Reworking a helical minibinder against a DUF3006 domain-containing protein, one step at a time

The target is a DUF3006 domain-containing protein from an Anaerolineae bacterium. The site considered here combines the strand residues V10, I11, D12, R13, E15, E22, G44 and H46, a helix running from A69 to R81, and loops that include G25 to P29 and H85 to D89. It offers greasy patches around M77 and L80, acids such as D12 and E22, and a charged tail. The structures and the binding outcomes described here all come from computer prediction, and none has been measured in a laboratory.

Target sequence: MTDKETLKGVIDRFEGDWAVIELDGEIEPRNISRKLLPRRAKEGDHVQLEIEHGNVTKVQVDPEATQAAKERIKEKMERLRRGEHLRDDD

The binder is a 94-residue helical protein. Its loop residues K24, K26 and S27 sit by the target's D12 and R13, its second helix runs past E22, I27 and K76, and its fourth helix covers M77, L80 and the tail. Each step below is compared with the running best, which at first is the starting design.

Starting binder sequence: SREEENRRLVELFNRLFEEIVSGKAKSDERIMKLYEQMAEIVKKLPAKILKKIAKMLKKKVKKFKREKGKEFPVALELLQRLLQLVEWLVRKKQ

Here is the predicted structure of the unmutated complex.
């Protein structure tokens, strides 16, 4: 049995030697060492984090996830422009 | 108590709001998540508190548009939609 997990997220920003990464399913972002990121990683890139024994061991960019997220944000913005958030129920 | 819950919700709302208006949150995904959390909070608040939030939003969103609107167009639009939601809720709950 391996203690290996994969998490998904997005690089929100860089702060010094740290990448501040917004993780799916988590309320607060995490600080991840920039040394673990590919050199080409930039703010807004979606990433997959590999975790072994509770430690992040590898971070890879996921361009398909980045593009999919751009489309989801675009769709959410369009719904708000149509006033779909102004409803009595839900 | 209800009063304690409202205070806690307002404190959380203000923390989320500041992360956007200060420019700390950079990605559209983080900004959208912050917006969605604030939208859920305001749905739970009474009209008296929402009227205060609406007044505050009108002032700060105008300032944000002037100072950061070009740099953060998604944030500006989401803040405007948040104000729109709060004003609608005030009318609904009166």
């Amino acid at each position: 049995m391996t203690d290996k997990e994969t998490l998904k997220g997005v690089i929100d920003r860089f702060e010094g030697d740290w990448a501040v990464i917004e993780l799916d399913g988590e309320i607060e972002p995490r600080n991840i060492s920039r040394k673990l990121l590919p050199r080409r990683a930039k703010e807004g890139d979606h990433v997959q984090l590999e975790i072994e024994h509770g430690n992040v061991t590898k971070v890879q960019v996921d361009p398909e996830a980045t593009q999919a997220a751009k489309e989801r944000i675009k769709e959410k913005m369009e719904r708000l422009r149509r006033g779909e958030h102004l409803r009595d129920d839900d | 108590s209800r009063e304690e819950e409202n205070r806690r919700l307002v404190e959380l709302f203000n923390r989320l709001f500041e992360e956007i208006v200060s420019g700390k949150a950079k990605s559209d995904e983080r900004i959208m998540k912050l917006y969605e959390q604030m939208a859920e909070i305001v749905k739970k608040l009474p009209a008296k508190i929402l009227k205060k939030i609406a007044k505050m939003l009108k002032k700060k969103v105008k300032k944000f548009k002037r100072e950061k609107g070009k740099e953060f167009p998604v944030a500006l639009e989401l803040l405007q939609r948040l104000l729109q939601l709060v004003e609608w809720l005030v009318r609904k709950k009166q």

The first step is R81F, on the fourth helix. R81 lies against the target's L80, R81 and H85, close to a like charge on the target's R81, and its backbone hydrogen-bonds to H85. Under R81F, predicted affinity for the target holds steady, so the running best stays as it is. F81 keeps the same neighbors and the backbone bond, while the binder's E77 loses its contact with the target's R81. Removing the like charge may ease some repulsion, but any gain seems too small to show.

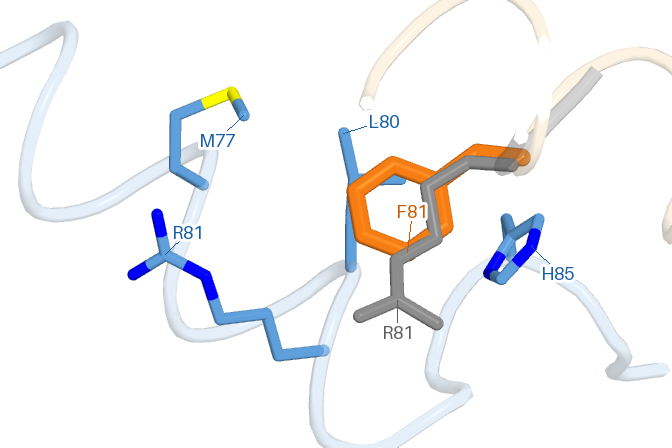
Close-up of R81F, with the old side chain in gray, the new one in orange and the target's M77, L80, R81 and H85 in blue. Here and below, any dashes link polar atoms that lie close in one sampled model; only those that persist from model to model count as bonds in the text.

The next step joins K33P, on the second helix, with W88M, on the fourth. K33 forms a salt bridge with the target's E22, and its side chain hydrogen-bonds to the backbone of E26; W88 lies over L86 and R87. The interaction between the target and the K33P, W88M variant suffers badly in the prediction, and the pair is dropped. P33 touches nothing on the target, M88 keeps only L86, and the binder's E29 loses its hydrogen bond to H46. Proline fits poorly inside a helix, which may explain much of the damage, though W88M could share the blame.

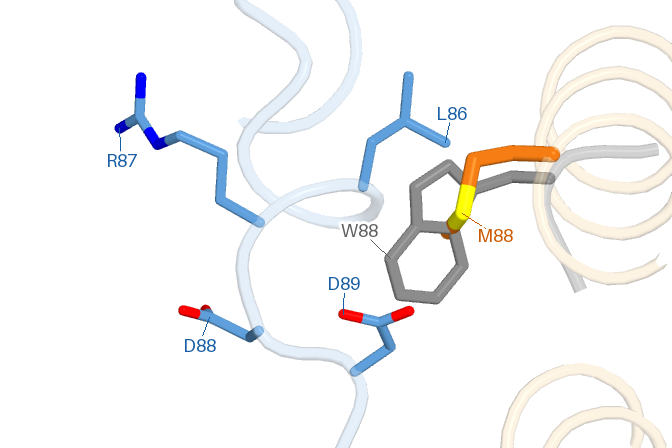
Close-up of W88M, with the target's L86, R87, D88 and D89.

Position 33 returns with K33Y, joined by Q37E one turn further along the helix. K33 still has its salt bridge with E22, while Q37 only grazes I27. Were the binder to take on K33Y and Q37E, the expected result would be no real change in binding, and the running best stands. Y33 rests on E22 and I27 and hydrogen-bonds through its side chain to the backbone of I27, while E37 still only grazes I27. The tyrosine's ring and hydroxyl may make up for the lost charge pair, so losing that pair need not be costly in itself.

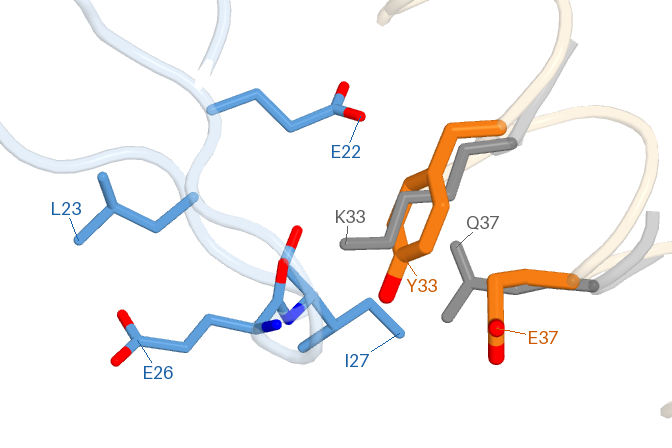
Close-up of K33Y and Q37E, with the target's E22, L23, E26 and I27.

Q84K comes next, on the fourth helix, where Q84 hydrogen-bonds to the target's H85 and rests on L86. If you make Q84K in this binder, predicted binding to the target stays put, and the change is not carried forward. K84 has no lasting contact, and the backbone bond from the binder's R81 to H85 disappears too, yet the binder's E19 gains a salt bridge with R13. That new charge pair may offset the losses.

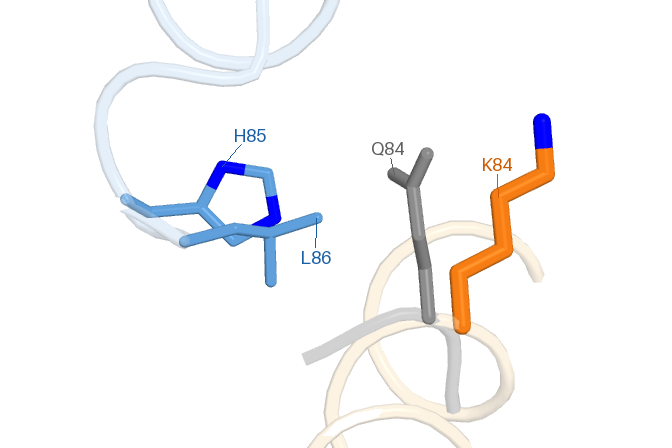
Close-up of Q84K, with the target's H85 and L86.

The following step pairs Y35D, on the second helix, with E77L, on the fourth. Y35 rests on L80; E77 touches M77 and R81 and forms a salt bridge with that arginine. Mutant Y35D, E77L: target binding is preserved, according to the model, and the running best is kept. D35 touches nothing, while L77 lies on M77, L80 and R81. The greasy leucine suits M77 and L80, which may balance what is lost at 35, but the two effects cannot be separated here.

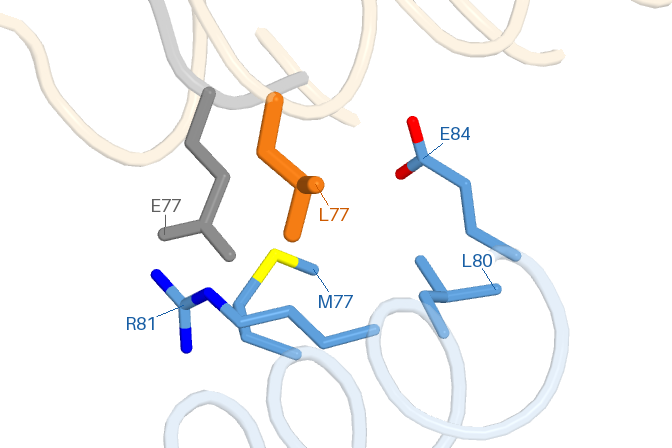
Close-up of E77L, with the target's M77, L80, R81 and E84.

V74M is a single change on the fourth helix, where V74 sits against the target's M77. What the V74M variant does to predicted binding, relative to the running best, is essentially nothing, and V74 stays. M74 reaches I73 as well as M77. One nonpolar side chain replaces another, so the character of the contact is kept, and the extra reach seems to add little.

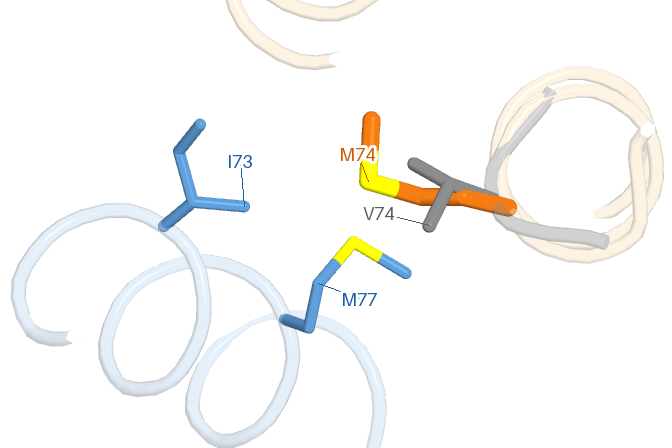
Close-up of V74M, with the target's I73 and M77.

K92R lies near the end of the fourth helix, where K92 makes only a light contact with the target's D88. Under K92R, affinity for the target is predicted to hold steady, and the running best does not move. R92 forms a salt bridge with D88. Lysine already places a positive charge near this acid, which may be why the swap matters so little.

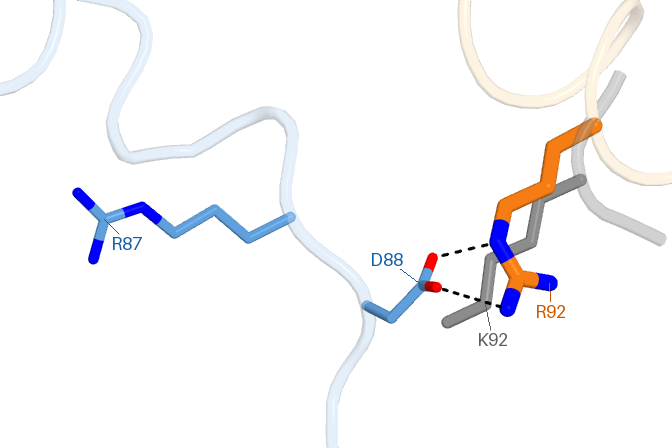
Close-up of K92R, with the target's R87 and D88.

Position 33 is tried again, now as K33R alone, with K33 still holding E22 and the backbone of E26. The interaction between the target and the K33R variant is unaffected in the prediction, so lysine remains. R33 repeats every one of the old contacts, as one might expect when one positive side chain replaces another.

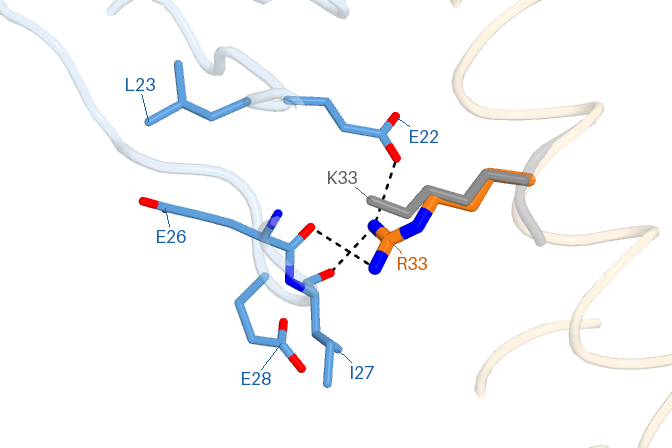
Close-up of K33R, with the target's E22, L23, E26, I27 and E28.

Y35L now comes with K92H. Y35 rests on L80, and K92 lightly meets D88. Were the binder to take on Y35L and K92H, the modelled result would be a large loss of binding, and neither change is kept. L35 and H92 both lack lasting contacts, and the binder's M32 and E77 lose their touch on M77 and R81 respectively. The contacts do not really explain the size of the fall, since Y35D also left L80 uncovered and, beside E77L, held level.

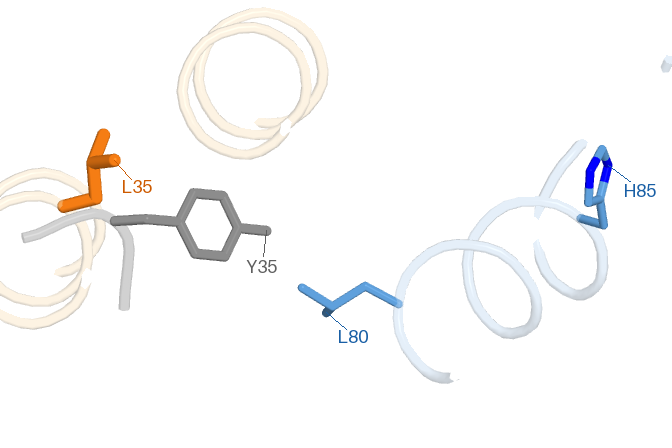
Close-up of Y35L, with the target's L80 and H85.

V74M returns, this time with K92L. V74 touches M77, and K92 lightly touches D88. If you make V74M and K92L in this binder, binding to the target is expected to stay put, and the running best stands. M74 again meets I73 and M77, and L92 still only brushes D88. The positive charge at 92 therefore appears dispensable in this setting.

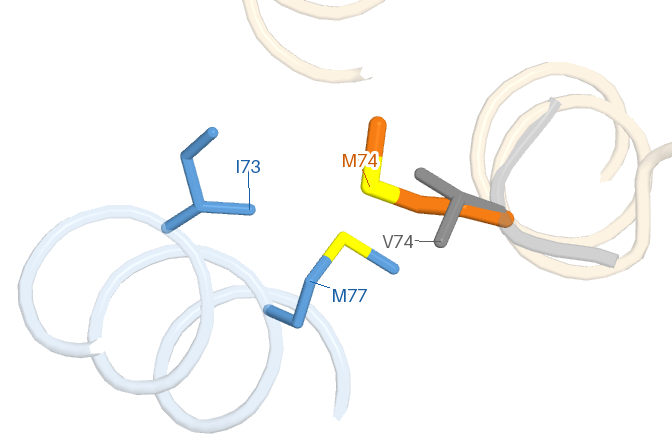
Close-up of V74M, with the target's I73 and M77.

K26R, in the loop, is paired with L85Q, on the fourth helix. K26 sits on D12 and R13 and hydrogen-bonds to D12 through its backbone; L85 rests on L86. Mutant K26R, L85Q: predicted target binding is preserved, and neither change moves on. R26 keeps the old contacts and adds a salt bridge with E43, while Q85 touches nothing and Q84 loses both H85 and L86. The new charge pair may pay for the contacts lost around the tail.

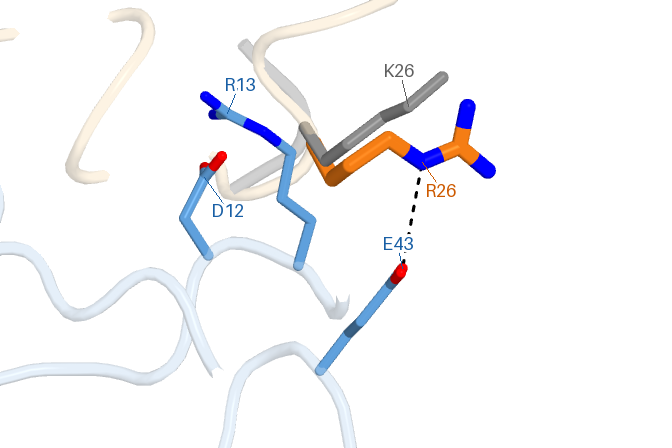
Close-up of K26R, with the target's D12, R13 and E43.

The next step is Q37R with K43L, both on the second helix. Q37 only grazes I27, and K43 has no lasting contact with the target. What the Q37R, K43L variant does to computed binding, relative to the running best, is essentially nothing, so both original residues stay. R37 still only grazes I27, and L43 remains free of contacts. The binder's R15 gains a salt bridge with E28, but its R81 loses the backbone bond to H85. With so little changed at the mutated positions themselves, a flat result is unsurprising.

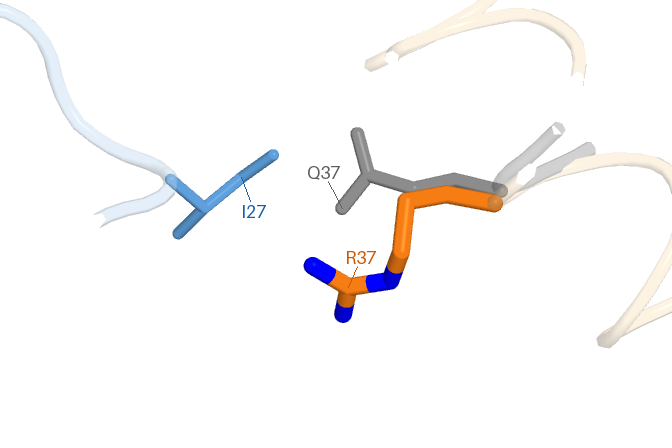
Close-up of Q37R, with the target's I27.

R30Y is joined by R81V. R30, on the second helix, touches D12 and P29, forms a salt bridge with E22 and hydrogen-bonds through its side chain to the backbone of I27. R81 still lies against L80, R81 and H85. Under R30Y and R81V, predicted affinity for the target holds steady, and the running best is unchanged. Y30 keeps D12, E22 and P29 in contact without the salt bridge, and V81 keeps L80 and the backbone bond to H85. The bulky tyrosine may cover enough surface to offset the missing charge.

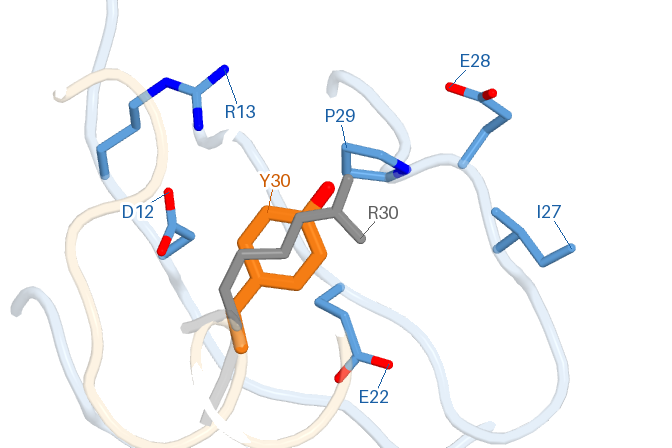
Close-up of R30Y, with the target's D12, R13, E22, I27, E28 and P29.

R81F appears again, now with Q37I. R81 has the contacts described above, and Q37 only grazes I27. The interaction between the target and the Q37I, R81F variant benefits in the prediction, and this pair becomes the new running best. I37 settles onto I27, F81 keeps L80, R81 and H85, and the binder's R15 gains a salt bridge with E28. A greasy side chain facing isoleucine is a plausible source of the gain, particularly as R81F alone held level, but Q37I has not been tested by itself.

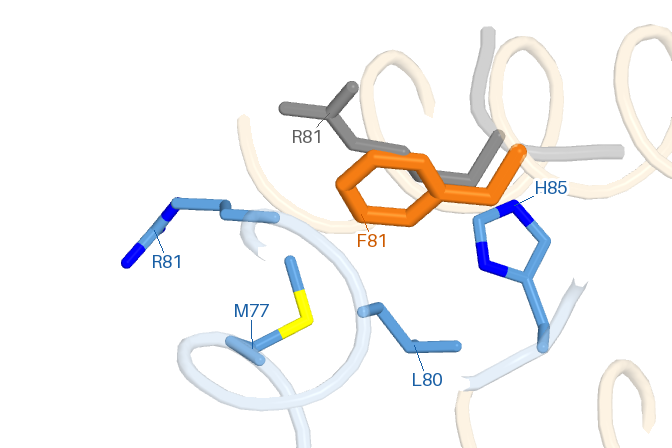
Close-up of R81F, with the target's M77, L80, R81 and H85.

Built on that new design, the next step is R30T with Y35R. R30 contacts D12 and P29, pairs with E22 and bonds to the backbone of I27; Y35 rests on L80. Were the binder to take on R30T and Y35R, the predicted result would be a large loss of binding, and the running best stays with I37 and F81. T30 hydrogen-bonds to D12 and touches E22 but no longer reaches P29, while R35 still covers L80. Threonine is small and uncharged, so it may replace arginine poorly, though Y35R could also contribute.

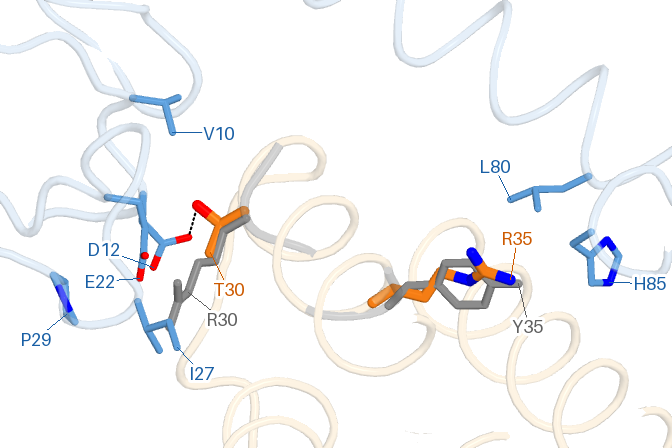
Close-up of R30T and Y35R, with the target's V10, D12, E22, I27, P29, L80 and H85.

E29D changes the second helix where E29 lies among V10, H46, A69 and I73 and hydrogen-bonds to H46. If you make E29D in this binder, predicted binding to the target goes up, and the change is carried forward. D29 keeps V10, I73 and the bond to H46 but gives up A69, while the binder's S27 gains contact with D12. The shorter acid keeps its negative charge and may simply fit better, although the contacts alone do not prove it.

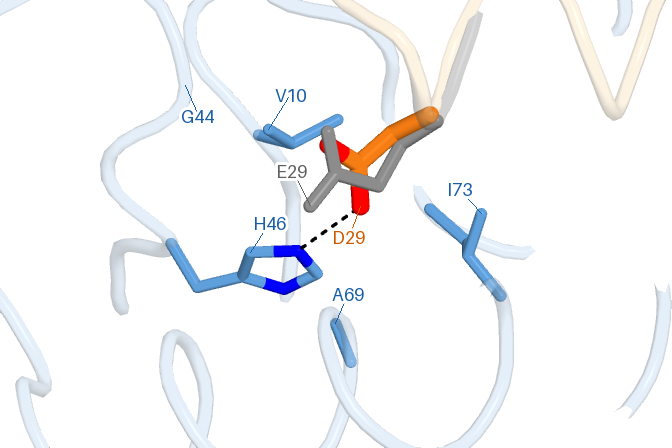
Close-up of E29D, with the target's V10, G44, H46, A69 and I73.

The best design overall is therefore the starting binder with E29D, Q37I and R81F. It is predicted to bind far better than the start, with a confident modelled interface.

Final binder sequence: SREEENRRLVELFNRLFEEIVSGKAKSDDRIMKLYEIMAEIVKKLPAKILKKIAKMLKKKVKKFKREKGKEFPVALELLQFLLQLVEWLVRKKQ

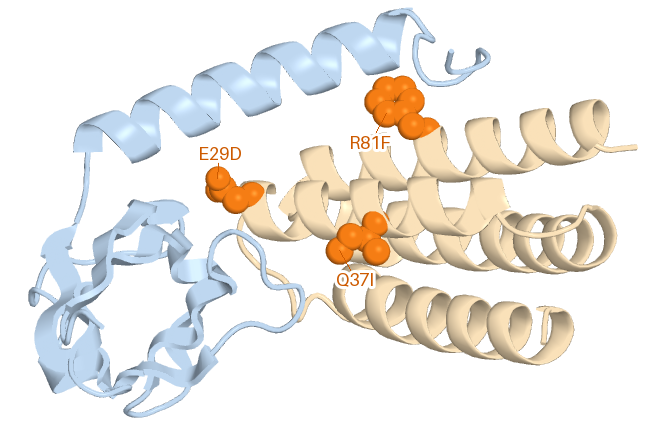
The whole final complex, with the target in pale blue, the binder in pale orange and the side chains that differ from the start as orange spheres.

What does this target want from a binder? The predictions favor a short acid at 29, beside H46, and a greasy side chain at 37, against I27, though the latter was seen only together with R81F. Position 81 is forgiving: phenylalanine holds level alone, and valine does so beside R30Y. At 30, a large side chain that covers D12 and P29 looks safest; arginine also pairs with E22, and threonine is best avoided, with the caution that it was tried only with Y35R. At 33, lysine or arginine suits E22, tyrosine is tolerated beside Q37E, and proline is a poor choice. Tyrosine is the safe option at 35, because the leucine and arginine variants both came in steps that fell sharply, each with a partner change. At 74, a nonpolar residue suits M77, and valine serves as well as methionine. A positive residue at 26 suits the acids nearby. W88 covers the tail and is worth keeping, though its replacement was never tested alone. Extra charge pairs at the tail, such as R92 with D88, are predicted to bring little by themselves.